User: The target is the protein component of ribonuclease P from Prevotellaceae: MEKPFGFPKIEHLCLRTDVEALFASGSRASSVYPLRAVYRLVDHDGKEPKVKVLISVSKRCFKHAVDRNRAKRQLREAYRHHKDILREALPENTALHIGFLWLSNKPVTSAVVEERLVKLMQNVGDKLLKEQENKNNE

The starting binder is a nanobody: QVQLVESGGGLVQAGGSLRLSCAASGFIPSNAAMAWFRRAPGKEREFVAAIELIDDETFYTDSVKGRFTISRDHAKNTVSLQMNSLRPEDTAVYYCATLGNKDGDDYWGQGTRVTVSA

The predicted pose of the binder on its target:
Amino acid sequence: MEKPFGFPKIEHLCLRTDVEALFASGSRASSVYPLRAVYRLVDHDGKEPKVKVLISVSKRCFKHAVDRNRAKRQLREAYRHHKDILREALPENTALHIGFLWLSNKPVTSAVVEERLVKLMQNVGDKLLKEQENKNNE
Amino acid sequence: QVQLVESGGGLVQAGGSLRLSCAASGFIPSNAAMAWFRRAPGKEREFVAAIELIDDETFYTDSVKGRFTISRDHAKNTVSLQMNSLRPEDTAVYYCATLGNKDGDDYWGQGTRVTVSA
């Protein structure tokens, strides 16, 4: 049991208004098949985690709940081992709301999920750093 | 509410090319993606390619990388799939779809048939 790689409830994006804002126009997105990320920057209030995560697996991907839950578990396990990728890309007063969406209608191994989630998070991190560079040049 | 209409399918010999188009009507959020899926005879639908509407970032399944190109025309609100170096295993009905809604409210077109003869 590895405690430093947790994914506690406080890191889950679950407030209705936060989830609605995440999927509203103005949020950003990136994809690395079979995964997609939708994300937005918010002001960090000092009490909340720097990154809050929603994990979504659609009924159109898997008709059976057991398959959807397996995919969600794979994503949670991959995320909790690699959390620093996104946190290290954020400025001090900025937090991230991010949703990871499953795109495939086929099972994928946990190793592949981990590989693709890491790449996806790296791509998101690169976009966040590029945005900060643009703001600093204003 | 959103309607997606594919076109450009047909019969082509192996090694040939086809260009599929998808015309979209209705509101699609800027943080959605447009994607192509395909269903070969007797198989389940599989992902082919996607383009992010906010920044045109693209992603492909491994078997089509280097052969297929997804692009879009912002003025006409269309997404295209240029398919080069076609192989018989690319034979399928190709579907245009939206991706990225929280609720799984993805919209799908009716499909366009592509047949690649040996």
């Amino acid at each position: 049991m590895e405690k430093p790689f947790g994914f506690p409830k406080i890191e889950h994006l679950c407030l209705r208004t936060d989830v609605e804002a995440l999927f509203a126009s103005g949020s950003r997105a990136s994809s690395v098949y079979p995964l997609r990320a939708v994300y937005r920057l918010v002001d960090h209030d000092g009490k909340e985690p720097k990154v809050k995560v929603l994990i979504s697996v659609s009924k159109r991907c898997f008709k059976h709940a057991v398959d959807r839950n397996r995919a969600k578990r794979q994503l949670r396990e991959a995320y909790r081992h690699h959390k620093d990728i996104l946190r290290e890309a954020l400025p001090e007063n900025t937090a991230l709301h991010i949703g990871f969406l499953w795109l495939s209608n086929k099972p994928v191994t946990s190793a592949v999920v981990e590989e693709r989630l890491v790449k996806l998070m790296q791509n998101v991190g690169d976009k966040l750093l590029k945005e900060q560079e643009n703001k600093n040049n204003e | 509410q959103v309607q997606l209409v594919e076109s450009g399918g047909g019969l082509v010999q192996a090694g040939g090319s086809l260009r599929l188009s998808c015309a979209a009507s209705g509101f699609i959020p800027s943080n959605a993606a447009m994607a192509w899926f395909r269903r070969a005879p007797g198989k389940e639908r599989e992902f082919v390619a996607a383009i992010e509407l906010i920044d045109d970032e693209t992603f492909y399944t491994d078997s089509v990388k280097g052969r297929f190109t997804i692009s879009r025309d912002h003025a006409k609100n269309t997404v295209s799939l240029q398919m080069n170096s076609l192989r018989p295993e690319d034979t399928a009905v190709y579907y245009c779809a939206t991706l990225g809604n929280k609720d799984g409210d993805d919209y799908w077109g009716q499909g366009t048939r592509v047949t690649v003869s040996a």

Where do they meet?

Model: The site centres on target strand residues R28 to S31 and R36, with nearby loops and the helix residues F23 and K127. All three nanobody CDRs contribute, as does its framework. Numbering runs sequentially along each chain, not by an antibody scheme. Every structure and effect on binding here comes from computation, not measurement.

User: With the starting design as the baseline, what does I to W at position 54 do?

Model: Binder I54, in CDR2, rests against target R28. The mutation is predicted to be tolerated, with no clear gain, so the baseline stays. Tryptophan keeps that contact and also reaches target K127, but the added bulk seems to contribute little.

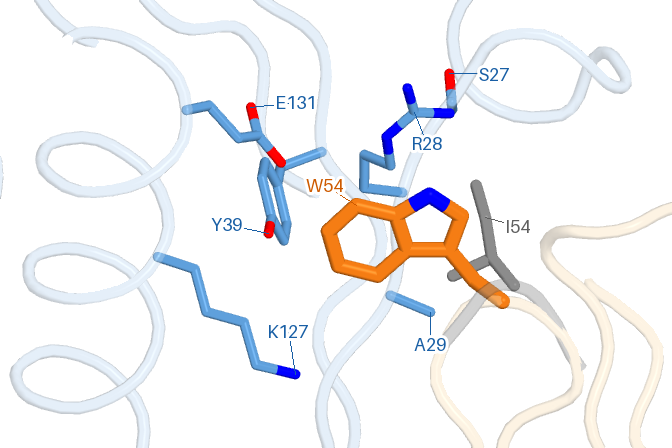
I to W at position 54 near target R28 and K127, with the old side chain gray, the new one orange and target residues blue. Only one of the repeated predictions is pictured each time, with dashes for its possible hydrogen bonds; a bond that most other predictions lack is treated as absent in the text.

User: What about N to V at position 31?

Model: In CDR1, binder N31 hydrogen-bonds to the backbone of target A24, lies against target S27 and bonds through its own backbone to target R36. Predicted binding is reduced. The variant cannot be placed reliably, though a plausible cause is that valine has no side-chain hydrogen-bond donor.

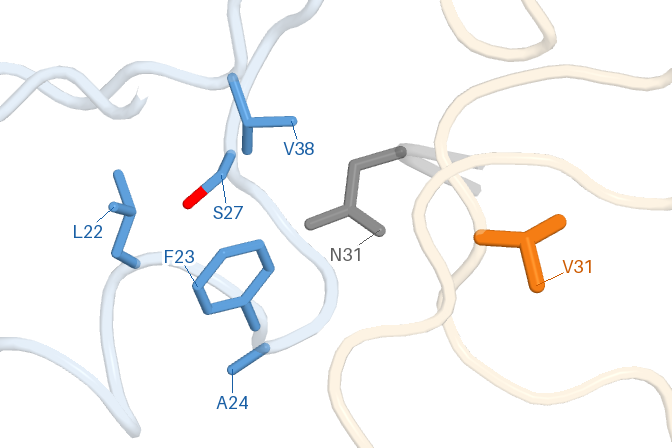
N to V at position 31, overlaid on the baseline pose near target A24 and S27.

User: And S to G at position 30, D to S at position 55 and G to E at position 104 together?

Model: Binder S30 grazes target S25 and G26, binder D55 forms a salt bridge with target K127, and binder G104 has no steady partner. The combination scores below the baseline. Its pose is uncertain; losing the salt bridge may matter, but no single mutation can be blamed.

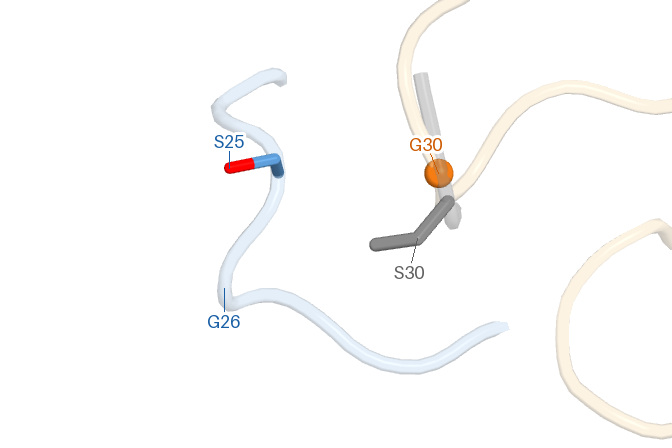
S to G at position 30, beside target S25 and G26.

User: How does N to Q at position 31 fare?

Model: This replaces the asparagine that contacts target A24, S27 and R36. Predicted binding is essentially unchanged, and the baseline keeps N31. Glutamine preserves both hydrogen bonds, suggesting that a longer amide can do the same job. Elsewhere, binder F37 meets target Y33 while binder L99 leaves target L103.

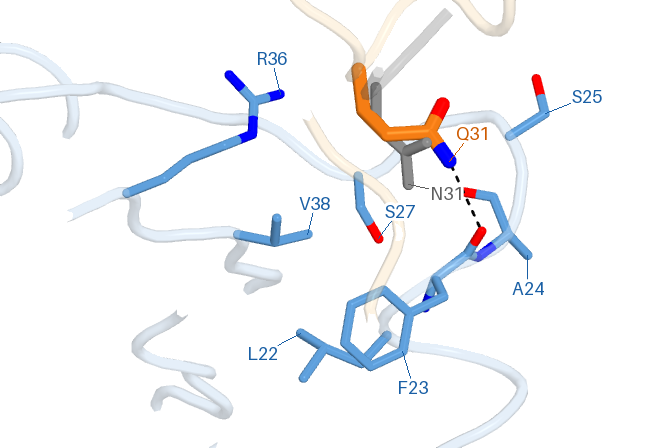
N to Q at position 31, with target A24, S27 and R36.

User: What happens with E to V at position 52, E to T at position 57 and F to A at position 59?

Model: All sit in CDR2. Binder E52 lies against target A29 and S30, hydrogen-bonds to the backbone and side chain of target S31, and pairs with target R36. Binder E57 pairs with target K127, and binder F59 touches target Y33. Predicted affinity falls. No dependable pose emerges; removing two acids that face basic residues is a possible cause, though the three effects cannot be separated.

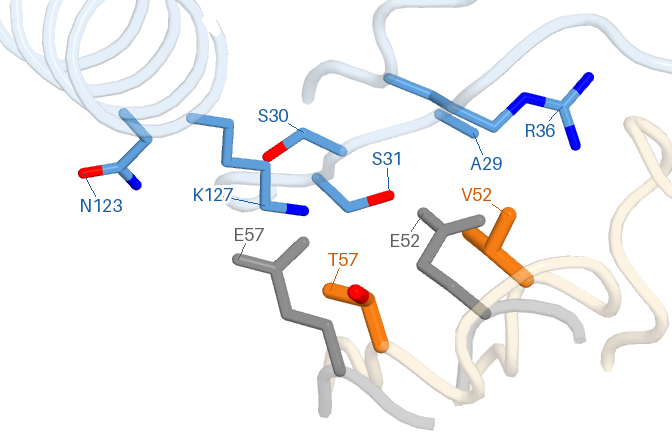
E to V at position 52 and E to T at position 57, with target S31, R36 and K127.

User: What about D to L at position 105?

Model: Binder D105, in CDR3, has no lasting contact with the target. The mutation is predicted to improve binding greatly, and this becomes the baseline. The backbone of L105 hydrogen-bonds to target R60, while binder F37 and E57 settle against target Y33 and K127, respectively. Since the new bond uses the backbone, the benefit may come from how the loop sits once the aspartate is gone.

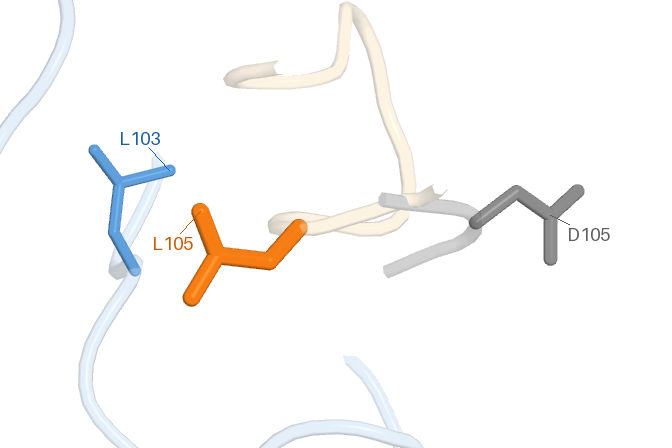
D to L at position 105 near target L103, with the old binder overlaid on the new pose.

User: And N to D at position 31?

Model: In this baseline, binder N31 still bonds to target A24 and R36. Predicted affinity falls sharply. Aspartate keeps the backbone bond to target R36, and binder G100 gains one, but the bond to target A24 disappears. A backbone carbonyl there probably needs a donor, which an amide supplies and a carboxylate does not.

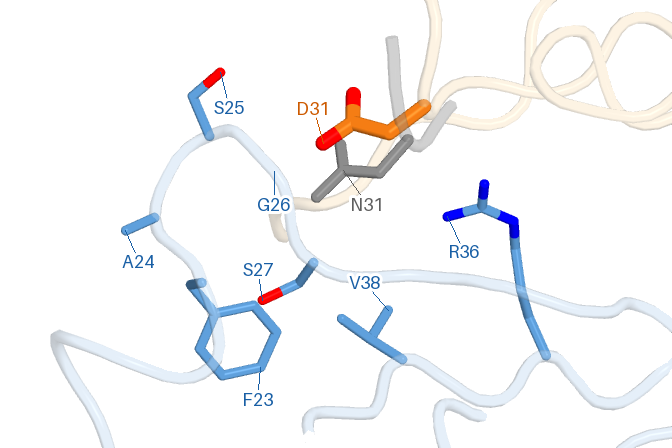
N to D at position 31, with target A24, S27 and R36.

User: What of N to L at position 31, E to S at position 52 and N to E at position 101?

Model: Binder N31 bonds to target A24 and R36, binder E52 engages target A29 to S31 and R36, and binder N101 only brushes target L101. This trial scores far below the baseline. The binder's placement is unclear. Losing both the amide at 31 and the acid at 52 could explain the drop, but each mutation's share is unknown.

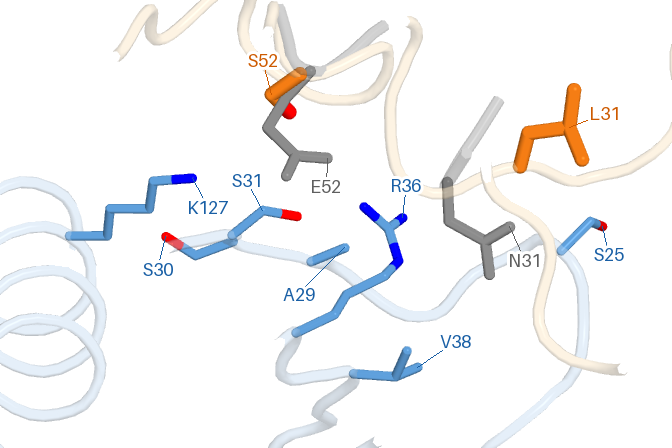
E to S at position 52 and N to L at position 31, overlaid on the baseline pose near target S25, S31 and R36.

User: What does D to P at position 103 do?

Model: Binder D103, in CDR3, makes a backbone hydrogen bond to target S58. Proline is predicted to be highly advantageous and joins the baseline. Its ring nestles against target S56, V57, S58 and L101. Binder G100 and G104 gain backbone bonds to target R36 and W102, respectively, although binder K102 leaves target F23. Proline likely offers a fitting nonpolar surface while restraining the loop in a useful shape.

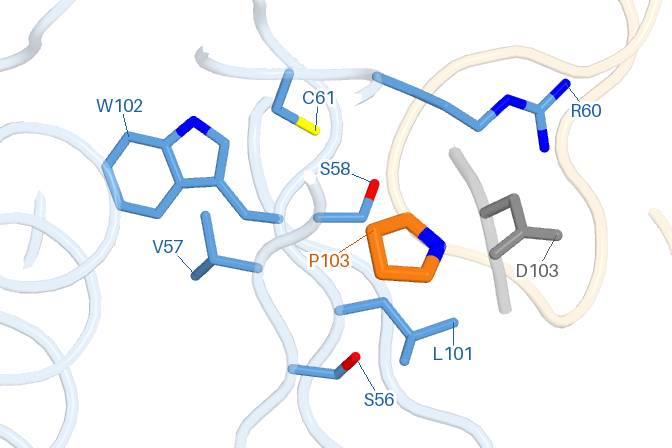
D to P at position 103, with target S56, V57, S58 and L101.

User: And N to P at position 101?

Model: Binder N101 now rests on target F23 and hydrogen-bonds to its backbone. The mutation is predicted to impair binding. Proline only skims that area, and the pose shifts: binder R45 and E46 gain contacts with target N105 and K106, while some packing on target V32, Y33 and K127 is lost. Proline cannot donate the hydrogen bond, which may contribute.

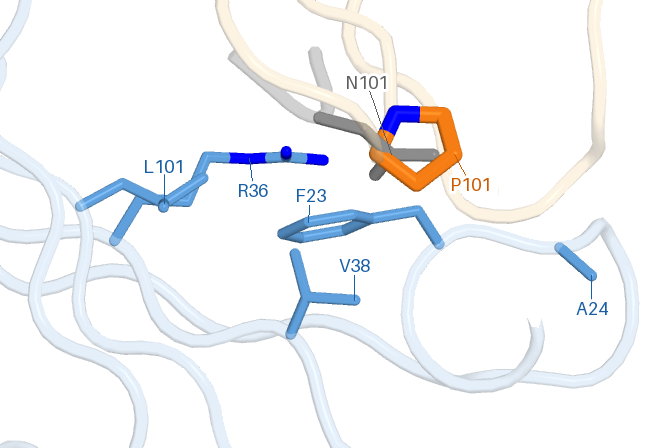
N to P at position 101, with target F23, R36 and V38.

User: How about N to Y at position 101?

Model: The starting point is again the asparagine bonded to target F23. Predicted binding is greatly reduced. Tyrosine makes only glancing contact there. Binder P103 trades target S56 for F23, and binder E57 and L99 lose packing against target K127 and R36. The large ring probably disturbs its neighbours as well as giving up the bond.

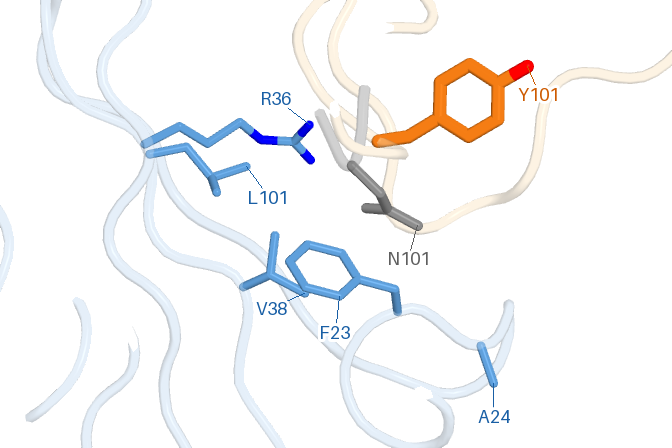
N to Y at position 101, with target F23, A24 and R36.

User: What about L to W at position 99, N to P at position 101 and D to P at position 106?

Model: In CDR3, L99 touches target R36 and L103, N101 bonds to target F23, and D106 forms a salt bridge with target R60. Predicted affinity rises, so all three mutations enter the baseline. W99 hydrogen-bonds to target S31 and lies against target S31, Y33, R36 and L103, whereas both new prolines make only faint contact. Binder L105 gains packing against target R60 and C61, binder P103 moves from target S56 and S58 to F23, and binder G104 loses its bond to target W102. The broad indole is a plausible source of the gain, since P101 alone is unfavorable, but this trial does not isolate it.

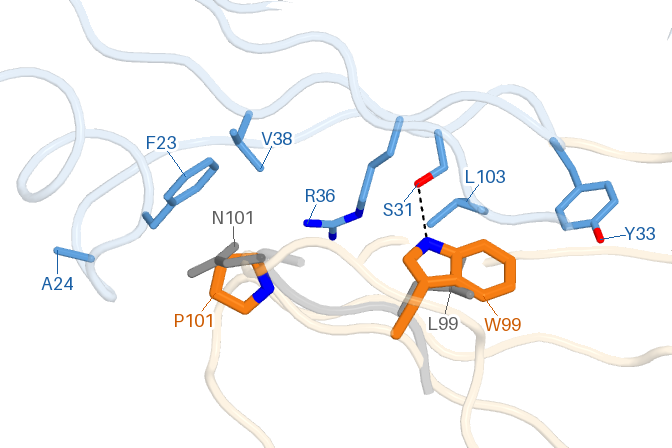
L to W at position 99 and N to P at position 101, with target F23, S31, Y33 and R36.

User: What follows from E to S at position 57, W to L at position 99 and L to Y at position 105?

Model: Binder E57 bonds to target S30 and pairs with target K127. Binder W99 spans target S31, Y33, R36 and L103, and binder L105 lies along target R60, C61, S104 and N105. The set is predicted to be severely damaging. S57 makes a hydrogen bond to target K127 in place of the salt bridge, and L99 hardly reaches its neighbours. Y105 keeps the packing and adds bonds to target R60 and N105, so the cost more likely lies at 57 or 99.

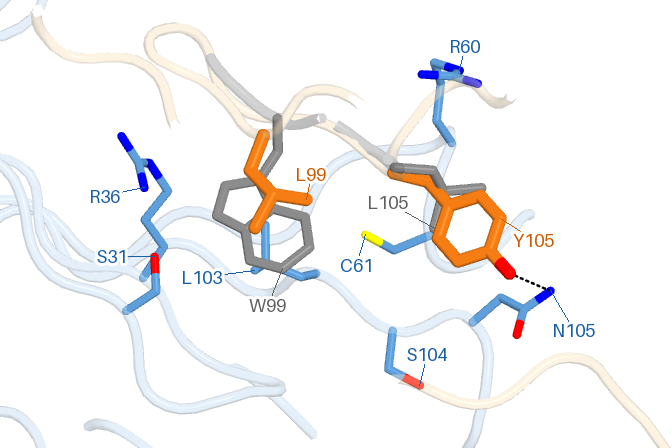
L to Y at position 105 and W to L at position 99, with target S31, R36, R60 and N105.

User: And E to W at position 52?

Model: Binder E52 holds its hydrogen bonds to target S31 and its salt bridge to target R36. The variant scores far below the baseline. It has no trustworthy pose, but a bulky, neutral ring presumably cannot replace the carboxylate in that polar network.

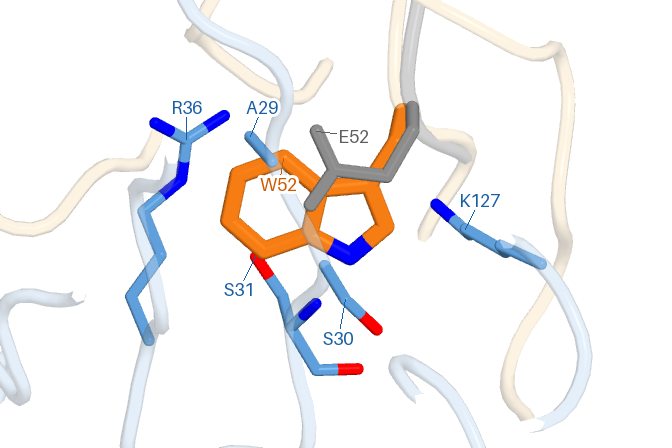
E to W at position 52, overlaid on the baseline pose near target A29, S30, S31 and R36.

User: What does F to D at position 59 do?

Model: Binder F59 leans on target V32 and Y33. Predicted binding is about the same, and the baseline retains F59. Aspartate makes only slight contact with target S31 to Y33, while binder N31 gains a bond to the backbone of target S25. The aromatic contact appears dispensable in this design.

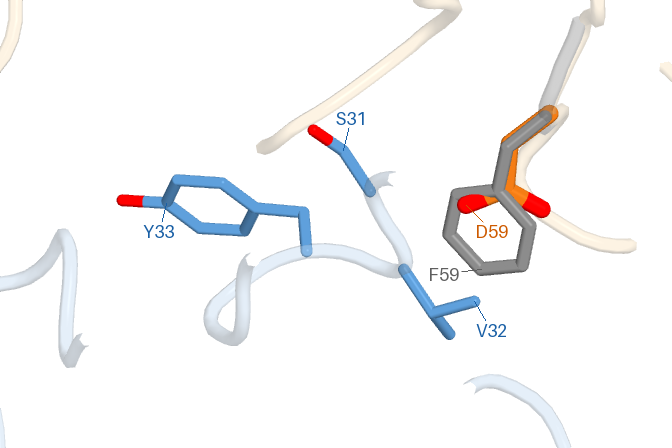
F to D at position 59, with target S31, V32 and Y33.

User: How does W to G at position 99 fare?

Model: Binder W99 covers target Y33, R36 and L103 and bonds to target S31. The mutation is predicted to impair binding strongly. Glycine retains just a trace of contact with target R36; binder P101 meets target V38, and binder L105 loses target N105. As a single mutation, this supports a major role for the indole in filling the patch.

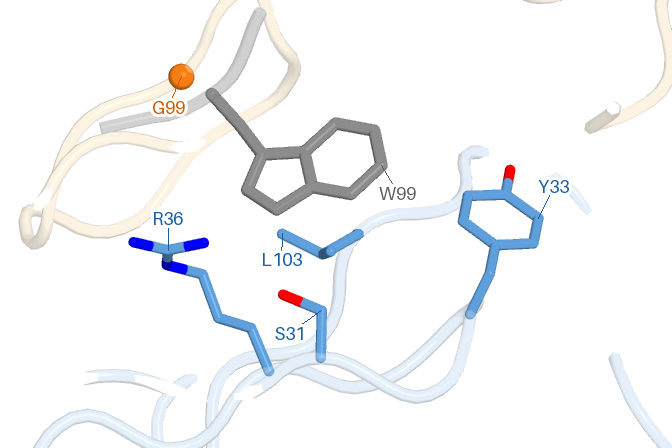
W to G at position 99, with target S31, Y33, R36 and L103.

User: What about L to P at position 105?

Model: Binder L105 contacts target R60, C61, S104 and N105. Proline scores about level with the baseline, so leucine stays. It keeps only target R60 and C61, while binder N31 gains a bond to the backbone of target S25. Leucine's longer reach therefore seems unnecessary.

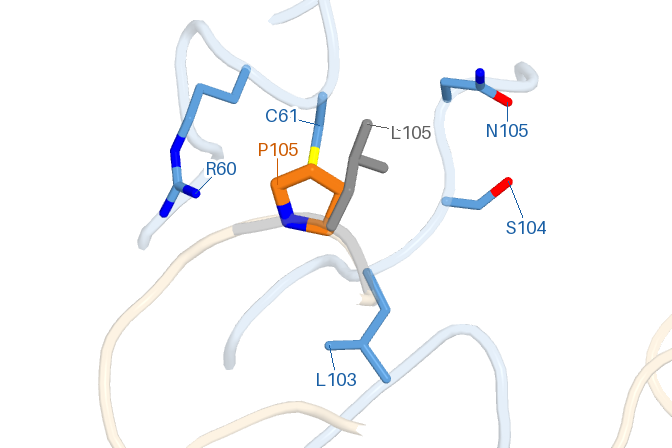
L to P at position 105, with target R60, C61, S104 and N105.

User: And E to Q at position 52?

Model: Binder E52 sits against target A29 and S30 while bonding to target S31 and R36. Predicted affinity falls. Glutamine keeps the packing and the bond to the target S31 side chain, but loses the bond to its backbone and the salt bridge. With the shape nearly unchanged, the negative charge is probably what matters.

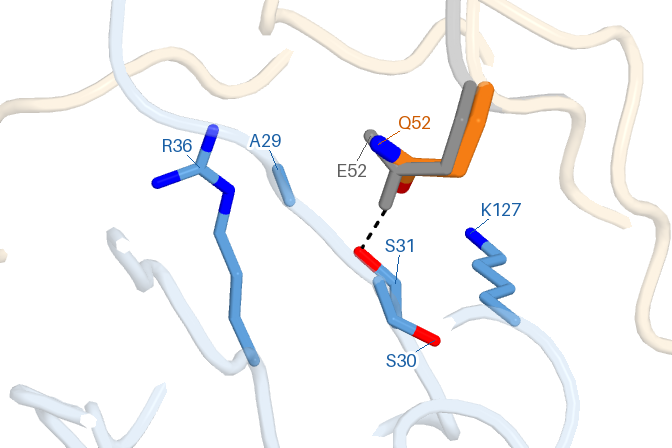
E to Q at position 52, with target A29, S30, S31 and R36.

User: Which design comes out best overall?

Model: It carries L to W at position 99, N to P at position 101, D to P at position 103, D to L at position 105 and D to P at position 106: QVQLVESGGGLVQAGGSLRLSCAASGFIPSNAAMAWFRRAPGKEREFVAAIELIDDETFYTDSVKGRFTISRDHAKNTVSLQMNSLRPEDTAVYYCATWGPKPGLPYWGQGTRVTVSA

All five mutations lie in CDR3. Predicted binding is greatly improved over the start, and the interface is modelled with confidence.

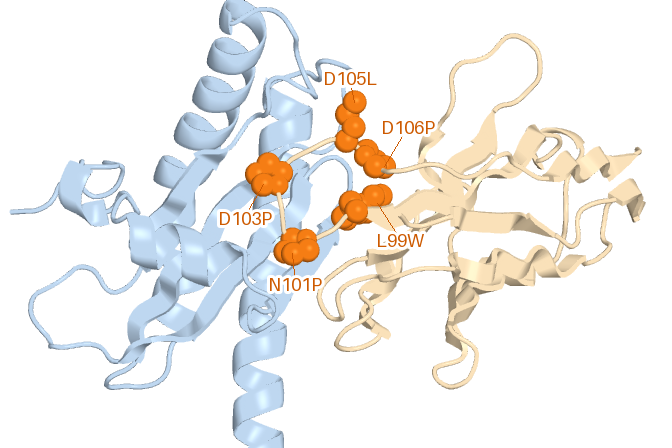
The final complex, with the target pale blue, the binder pale orange and side chains that differ from the start as orange spheres.

User: What does this target want from a binder?

Model: The predictions favor an amide at binder position 31, asparagine or glutamine, for the backbone of target A24, and glutamate at 52 for target S31 and R36. In CDR3 they favor tryptophan at 99 across target S31, Y33, R36 and L103, proline at 103 against target L101, and leucine or proline at 105 beside target R60 and C61. The acids at binder 55 and 57 pair with target K127, though neither is tested alone. Positions 54 and 59 each tolerate a very different side chain.

They argue against valine or aspartate at 31, a neutral residue at 52, glycine at 99, tyrosine at 101, and aspartate at 103 or 105. Proline at 101 is supported only alongside the mutations at 99 and 106.